Researcher: A lone tyrosine stands out in this mostly helical, strongly acidic site on a DUF465 domain-containing protein from Pseudomonadota.

Target: MTVESIAVSNNQPVELFDARSRIAHLEAKVEQADYLLAEALDSSVDYEDMLRKMQMAQKTLKEALGQERELMRLA

Starting antibody Fv: VH: EVQLQQSGPELVKPGASVKVSCKASGYTFDYQTNYWVKQNHGESLEWIAYITAATGKSFYNQKFQGKATVTLDKSSSTAFMHLNSLTSEDSAVYYCARRGYRSLFWGQGTLVTVSA VL: QAVVTQESALTTSPGETVTLTCRSSTGAIANSPFANWVQEKPDHLFSGLIGVRNKRVPGVPARFSGSLTGDKAVLTITGAQTEDEAIYFCALRHNGRYVFGGGTKLTVL

This is the structural model for those sequences.
């Protein structure tokens, strides 16, 4: 399929697909961050490991927010 | 796909030591926790110890304190468990298991038989 | 020390929905992200089924689902199959330390 088939598609289906894709991506990022935070709480006896997991969760969330801010700016 | 390959069966005499290895293939070691589990003859499972790749720290079930020592070799992606001063009560199948993000993998088990 | 209790055995038939339960003597299961389910098939073949936050391990069939109800962890097999005949262990983790249930032997006839 060509670029023209995307342009010919109903705007509503394309926008819905894009929205579903963005929601799925955000859900995956939130799930990953939540996993890291849960693991961090279970690692309290190993402070360095706990801190690493908290930092990784924060980075994951910052990346997701930055991507959404960029998409909103282009809209 | 990630696989955990354990070393082969061990037949040893009382008082001896054994070292079980657990090699992970096709996957980095950096963010997972390696667990060691004993399966007794009645098929019950007991947690022995765990070690985290990120910090190299190990934590032990009090029952196995002094019996087991767990270590990692990150360069070969291999975890080890050393069992000392073996008695017939140590005869069991020993498993490594690895848990990480969206993963929960088990090795195939290592039979350790302690016989006079 | 916590004691983790499971049914010793259950029998089901192909196509039926079966529910396995897992209780802790401390009652610490509610809202716990660390109630795991593991399958042991004959020849000591262990496979992770349900991991953190009741998520299926990638590659595990959709008929397996984990949940929390009250003070117990539940494994549900929706539409059991003959290859699901196995022993199922509940494992609860707290501060990195696991306590295993005694395992439930599931027979599919």
């Amino acid at each position: 399929m060509t670029v023209e088939s995307i342009a010919v598609s109903n705007n509503q289906p394309v926008e819905l697909f894009d929205a579903r894709s963005r929601i799925a991506h955000l859900e995956a990022k939130v799930e990953q961050a939540d996993y890291l935070l849960a693991e961090a709480l279970d690692s309290s006896v190993d402070y360095e490991d706990m801190l690493r997991k908290m930092q990784m969760a924060q980075k994951t969330l910052k990346e997701a927010l930055g991507q959404e801010r960029e998409l909103m700016r282009l809209a | 796909e990630v696989q955990l390959q354990q070393s082969g069966p061990e037949l040893v005499k009382p008082g001896a030591s054994v070292k079980v290895s657990c090699k992970a293939s096709g996957y980095t070691f950096d963010y997972q926790t390696n667990y060691w589990v004993k399966q007794n003859h009645g098929e019950s499972l007991e947690w022995i110890a765990y070690i985290t790749a990120a910090t190299g720290k190990s934590f032990y079930n009090q029952k196995f304190q002094g019996k087991a020592t767990v270590t990692l070799d990150k360069s070969s992606s291999t975890a080890f468990m050393h069992l000392n001063s073996l008695t017939s009560e140590d005869s069991a199948v020993y498993y490594c298991a690895r848990r990480g993000y969206r993963s929960l993998f088990w090795g195939q088990g290592t039979l350790v038989t302690v016989s006079a | 020390q916590a004691v983790v209790t499971q049914e010793s055995a259950l029998t089901t038939s192909p196509g039926e929905t079966v529910t396995l339960t897992c209780r802790s003597s401390t009652g610490a299961i509610a809202n716990s992200p660390f109630a795991n389910w593991v399958q042991e098939k004959p020849d000591h073949l262990f496979s992770g089924l349900i991991g953190v936050r009741n998520k299926r391990v990638p590659g595990v069939p959709a008929r397996f689902s984990g949940s929390l109800t009250g003070d117990k962890a539940v494994l549900t097999i929706t539409g059991a199959q003959t290859e699901d005949e196995a022993i199922y262990f509940c494992a609860l983790r707290h501060n990195g330390r696991y306590v295993f249930g005694g395992g439930t032997k599931l027979t599919v006839l």

How does it sit?

Modeller: These structures and outcomes are computational predictions about the interface, not measurements. H: and L: mark the binder's heavy and light chains, target residues have no prefix, and numbering is sequential along each chain rather than by an antibody scheme. CDR-H3 lies against that tyrosine, Y35, while binder arginines and lysines pair with E31, D34, E39, D42 and D46. Each variant is compared with the running best, initially this design.

Researcher: What does L:F34L + L:R93K do?

Modeller: It is expected to hurt. In the starting design, L:F34 in CDR-L1 rests against A38 and D42, and L:R93 in CDR-L3 forms salt bridges with E39 and D42. The variant cannot be placed reliably on the target, so its contacts offer no explanation.

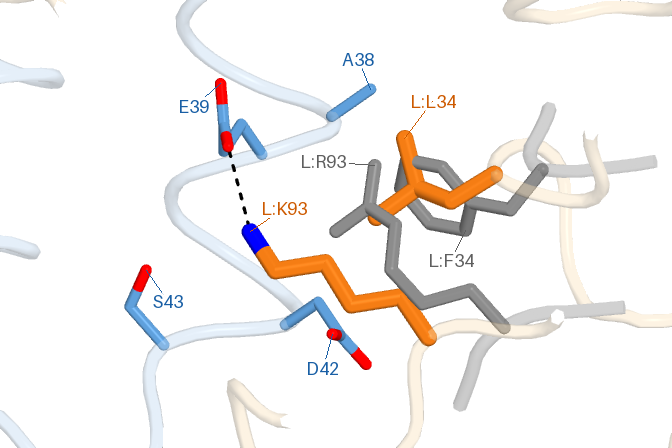
L:F34L and L:R93K near A38, E39 and D42, with old side chains gray, new ones orange and target residues blue. These views use one predicted model apiece and draw its polar contacts as dashes; only those that persist from model to model count as bonds in the text.

Researcher: And H:R99Q + H:Y101P + L:F34W?

Modeller: This is expected to help, and becomes the running best. In CDR-H3, H:Q99 trades the salt bridge with E39 for contact with Y35, including a hydrogen bond involving backbone. H:P101 stays against Y35 but loses the tyrosine's hydrogen bond and Q32 contact. L:W34 extends the phenylalanine's footprint to Y35 and E39. A broader ring plausibly covers the helix better, though no swap is isolated.

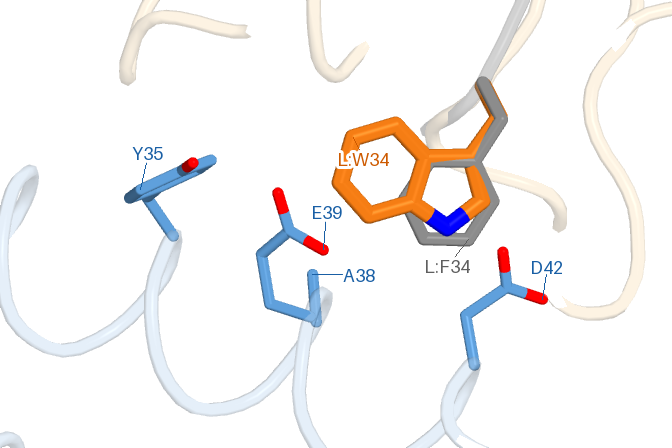
L:F34W beside Y35, A38, E39 and D42.

Researcher: What about H:F29Y + H:P101R?

Modeller: Little change is expected, so the running best stands. Position H:29 in CDR-H1 loses its faint touch on Q32. H:R101 reaches E31 and Q32 as well as Y35, and H:D30 gains a salt bridge with R52. The added contacts bring no evident benefit.

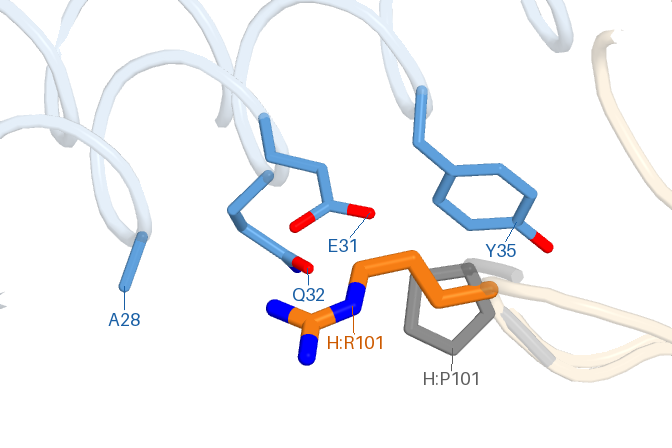
H:P101R near E31, Q32 and Y35.

Researcher: How does H:T52R + H:K57R + H:G100I + L:W34V fare?

Modeller: Expect it to hurt badly. Both CDR-H2 arginines make salt bridges, H:R52 with D46 and D49, and H:R57 with D46 and E48. But H:R52 also approaches the positive K53, H:I100 has no lasting contact, and L:V34 only grazes E39 and D42. Repulsion and the lost tryptophan surface may outweigh the new pairs.

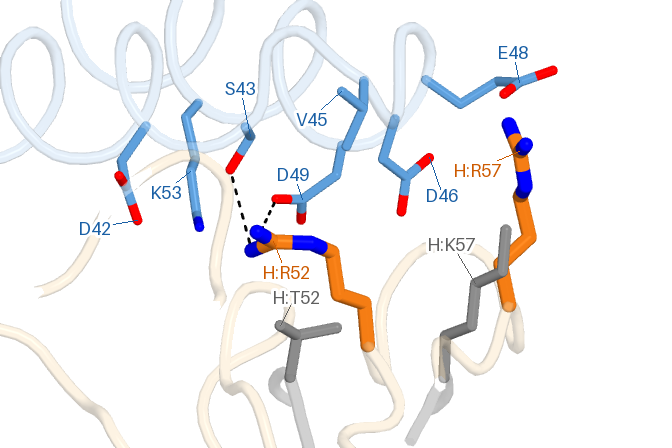
H:T52R and H:K57R near D46, E48, D49 and K53.

Researcher: And L:W34I + L:N95R?

Modeller: The pair is expected to hurt. L:R95 in CDR-L3 keeps the backbone hydrogen bond to D42 and adds a bond to S44, while L:I34 retains only A38 from the tryptophan's footprint. Leucine, valine and isoleucine at L:34 all appear in setbacks, suggesting that this flat stretch suits a ring.

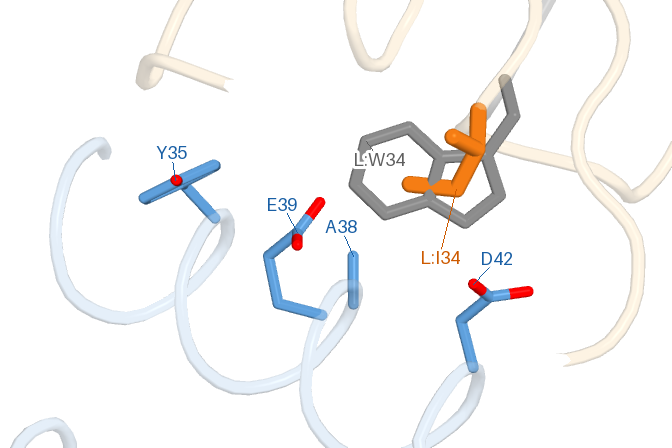
L:W34I facing Y35, A38, E39 and D42.

Researcher: What comes of H:F29H + H:Y31I?

Modeller: No real difference is predicted. H:H29 drifts clear of Q32. Also in CDR-H1, H:I31 adds L36, R52 and K53 to the tyrosine's contact with M56. A nonpolar side chain suits leucine and methionine, yet the wider contact earns no place in the running best.

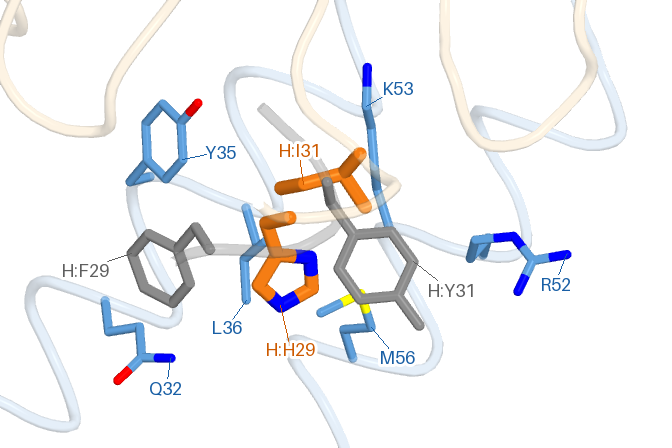
H:Y31I and H:F29H near Q32, L36, R52, K53 and M56.

Researcher: And H:F29P + H:T52I?

Modeller: The forecast is again level. H:P29 makes no lasting contact, and H:I52 leans on D49 as the similarly branched threonine does. H:T55 loses its hydrogen bond to D46 without obvious cost. Position H:29 appears peripheral.

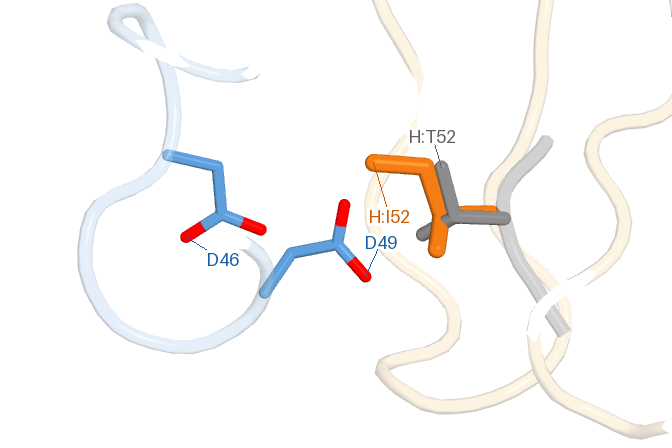
H:T52I next to D46 and D49.

Researcher: What does H:T55S + L:G96Y do?

Modeller: It is expected to help, and both swaps enter the running best. H:S55 in CDR-H2 keeps the bond to D46 but loses touch with D49. In CDR-L3, glycine offers D42 only backbone bonding. L:Y96 keeps a backbone bond, lies against E39, D42, S43 and D49, and hydrogen-bonds to E39, D49 and K53. H:Y31 and H:T33 also gain bonds to K53. The tyrosine probably contributes by filling space between the helices, although it does not arrive alone.

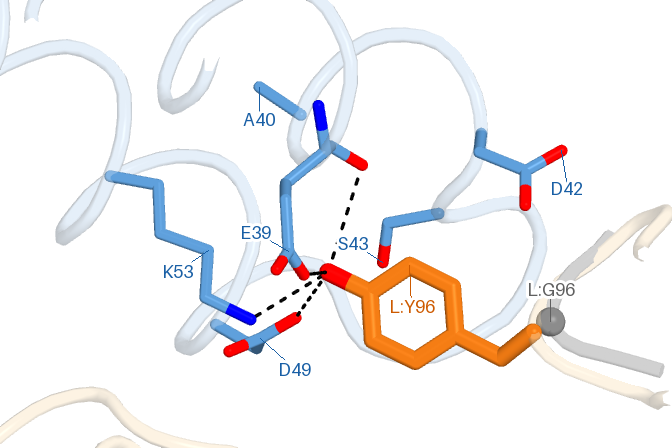
L:G96Y among E39, D42, S43, D49 and K53.

Researcher: How about H:T52D + L:P33L?

Modeller: That is expected to hurt severely. L:L33 in CDR-L1 meets A38 more fully than proline, but H:D52 replaces a neutral contact with a negative charge beside D49. The bonds from H:Y31 and H:T33 to K53 also vanish. Repulsion between the aspartates is a likely cause.

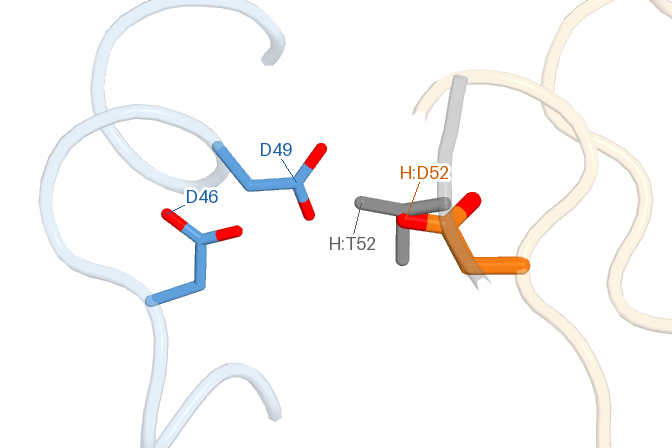
H:T52D near D46 and D49.

Researcher: And H:Y31R + H:F59L + L:R53G + L:Y96N?

Modeller: The prediction is that it hurts a great deal. H:R31 loses the bonds to Q32 and K53 and brings positive charge near R52. H:L59 in CDR-H2 leaves V45 and D46, L:G53 in CDR-L2 forfeits the D34 salt bridge, and L:N96 keeps only the backbone bond to D42. The blame cannot be divided among so many losses.

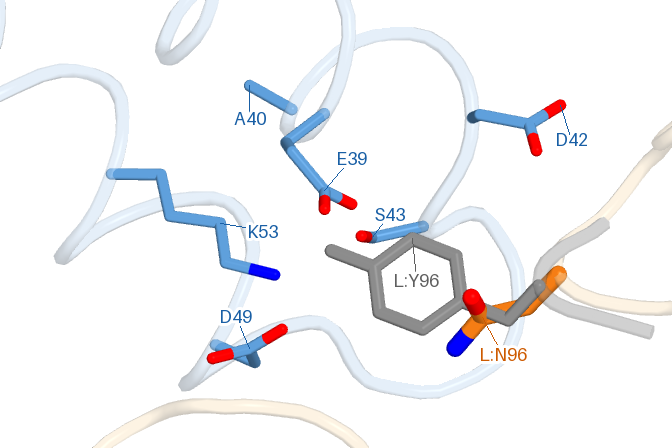
L:Y96N with E39, D42, S43, D49 and K53.

Researcher: What about H:Y31E + H:F59Y?

Modeller: It should make little difference. H:E31 touches R52 and M56 but gives up Q32, L36 and K53. H:Y59 keeps the ring against V45 and D46 and adds a hydrogen bond to D46. The effects may cancel, or both may be small.

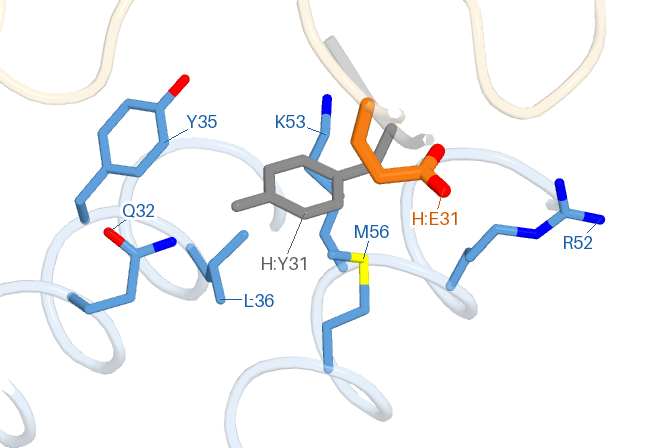
H:Y31E near Q32, L36, R52, K53 and M56.

Researcher: And H:Y31I + H:P101Y + H:R102F + L:R53P?

Modeller: Together they are expected to hurt heavily. H:I31 keeps only M56, while H:Y101 spreads from Y35 to Q32 and L36. H:F102 in CDR-H3 loses the salt bridge with E31, and L:P53 loses the one with D34. Since H:Y31I is tolerated in an earlier variant, the uncharged replacements facing those acids are stronger suspects.

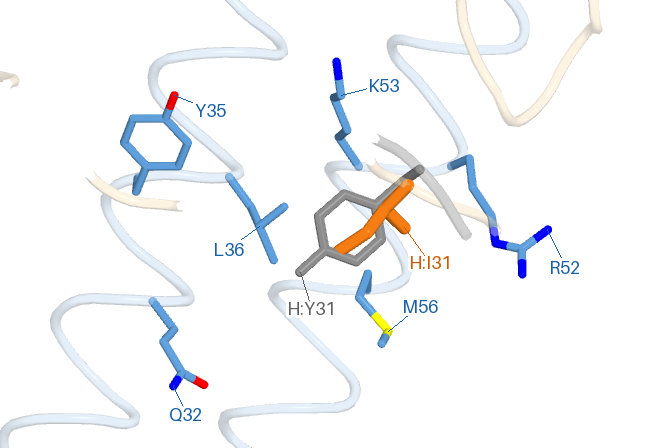
H:Y31I with Q32, L36, K53 and M56.

Researcher: How does H:R102L + L:R93Y + L:N95L turn out?

Modeller: It is expected to hurt greatly. The swaps remove the arginines that pair with E31, E39 and D42, and the asparagine that bonds to D42 and S44. Lost charge pairing is a reasonable guess, but the modelled placement is too uncertain to reveal new contacts.

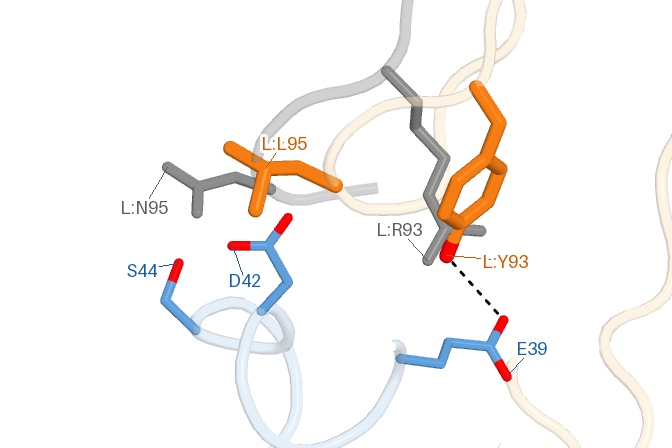
L:R93Y and L:N95L near E39, D42 and S44.

Researcher: And H:F59I + L:Y96F?

Modeller: The outcome is predicted to be about even, leaving the running best unchanged. H:I59 keeps V45 but releases D46. Without the hydroxyl, L:F96 loses the hydrogen bonds to E39, D49 and K53, yet still lies against E39, D42 and S43. This suggests the ring matters more than its hydroxyl.

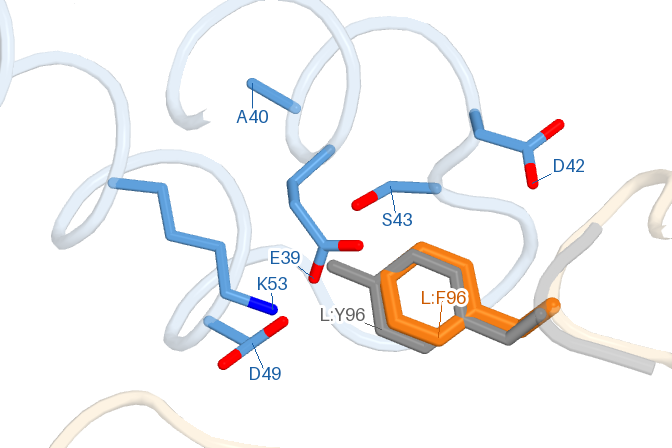
L:Y96F among E39, D42, S43, D49 and K53.

Researcher: What does H:T33Q + H:T52S + H:L104D + L:R53K do?

Modeller: The set is expected to help and is carried forward as the running best. H:Q33 in CDR-H1 exchanges a bond to K53 for contact with E39, and H:Y50 now hydrogen-bonds to both. H:S52 turns simple contact with D49 into a hydrogen bond, which suits a small hydroxyl facing an acid. L:K53 preserves the D34 salt bridge. Position H:104 in CDR-H3 has no stable target contact before or after, so contacts cannot explain any part it plays.

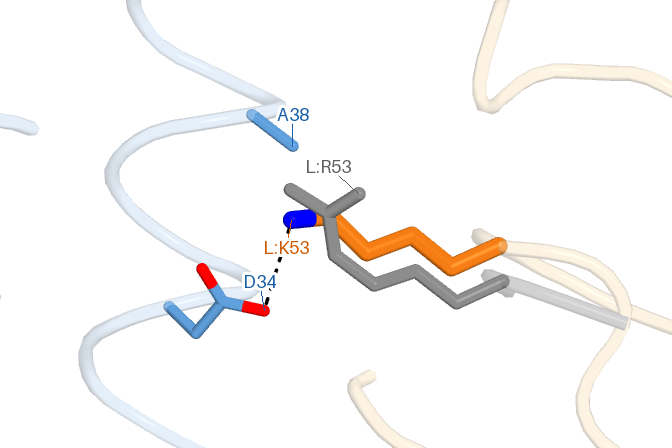
L:R53K beside D34 and A38.

Researcher: And L:H94P + L:Y96G?

Modeller: Expect this to hurt. Position L:94 in CDR-L3 only brushes D42 either way. L:G96 keeps the backbone bond to D42 but abandons S43, V45 and D49, where the tyrosine sits in the running best. H:Y50 also loses its bond to E39. The result again points to the ring's value.

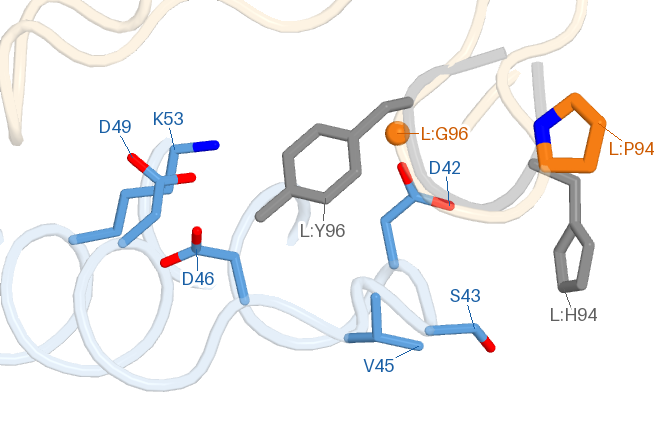
L:Y96G and L:H94P near D42, S43, V45 and D49.

Researcher: What about H:Y31N + H:F59H?

Modeller: Neither gain nor loss is expected. H:N31 keeps the hydrogen bond to Q32 but no longer covers L36 and M56. H:H59 stays against D46 and adds a hydrogen bond to it. Both positions appear fairly accommodating.

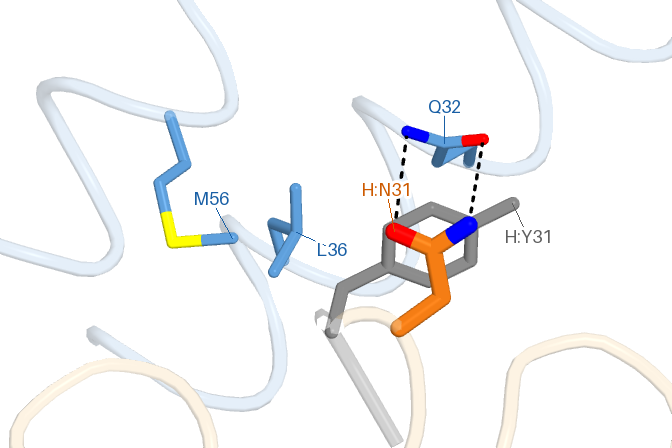
H:Y31N near Q32, L36 and M56.

Researcher: And H:K57L + H:R102G + L:K53N + L:Y96N?

Modeller: This combination is expected to hurt. H:L57 still touches E48 but loses the salt bridges with D46 and E48, while H:G102 and L:N53 give up those with E31 and D34. L:N96 hydrogen-bonds to S43, D49 and K53 but lacks the ring's close fit. Its polar contacts seem unable to make up for the losses.

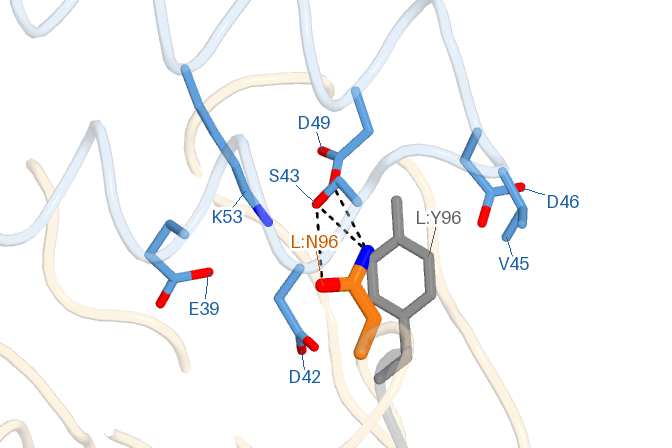
L:Y96N with D42, S43, V45, D49 and K53.

Researcher: Which design is best overall?

Modeller: The one carrying H:T33Q + H:T52S + H:T55S + H:R99Q + H:Y101P + H:L104D + L:F34W + L:R53K + L:G96Y. It is predicted to be far better than the start, with moderate confidence in its interface.

Final design: VH: EVQLQQSGPELVKPGASVKVSCKASGYTFDYQQNYWVKQNHGESLEWIAYISAASGKSFYNQKFQGKATVTLDKSSSTAFMHLNSLTSEDSAVYYCARQGPRSDFWGQGTLVTVSA VL: QAVVTQESALTTSPGETVTLTCRSSTGAIANSPWANWVQEKPDHLFSGLIGVKNKRVPGVPARFSGSLTGDKAVLTITGAQTEDEAIYFCALRHNYRYVFGGGTKLTVL

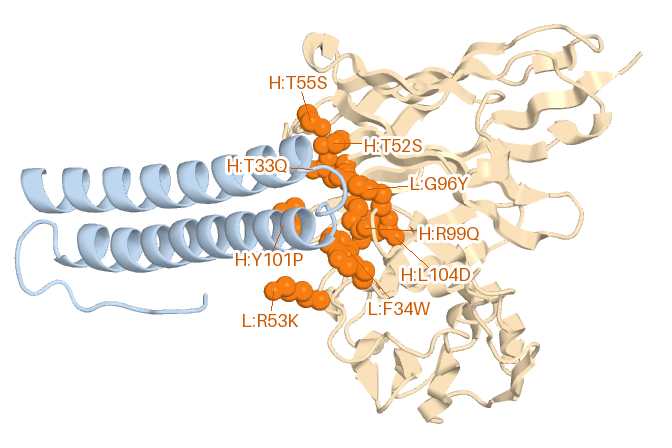
The whole final complex, with the target pale blue, the binder pale orange and side chains that differ from the start as orange spheres.

Researcher: What does this target want from a binder?

Modeller: The predictions favor aromatic rings supported by well-placed positive charges, though the evidence comes from combined swaps. Tryptophan at L:34 covers Y35, A38, E39 and D42, and tyrosine or phenylalanine at L:96 sits by D42 and S43. H:Q99, H:P101 and L:V52 surround Y35.

They favor basic side chains at H:102 and L:55 for E31, L:53 for D34, L:93 for E39 and D42, and H:57 for D46 and E48. Small hydroxyls at H:52 and H:55 suit D49, and H:Y50 links E39 with K53. Positions H:29, H:31 and H:59 allow more freedom.

They disfavor aliphatic residues at L:34, glycine or asparagine at L:96, and removing the charges at H:102 or L:53. Charge also needs the right neighbors: avoid aspartate or arginine at H:52, close to both D49 and K53, and arginine at H:31 beside R52.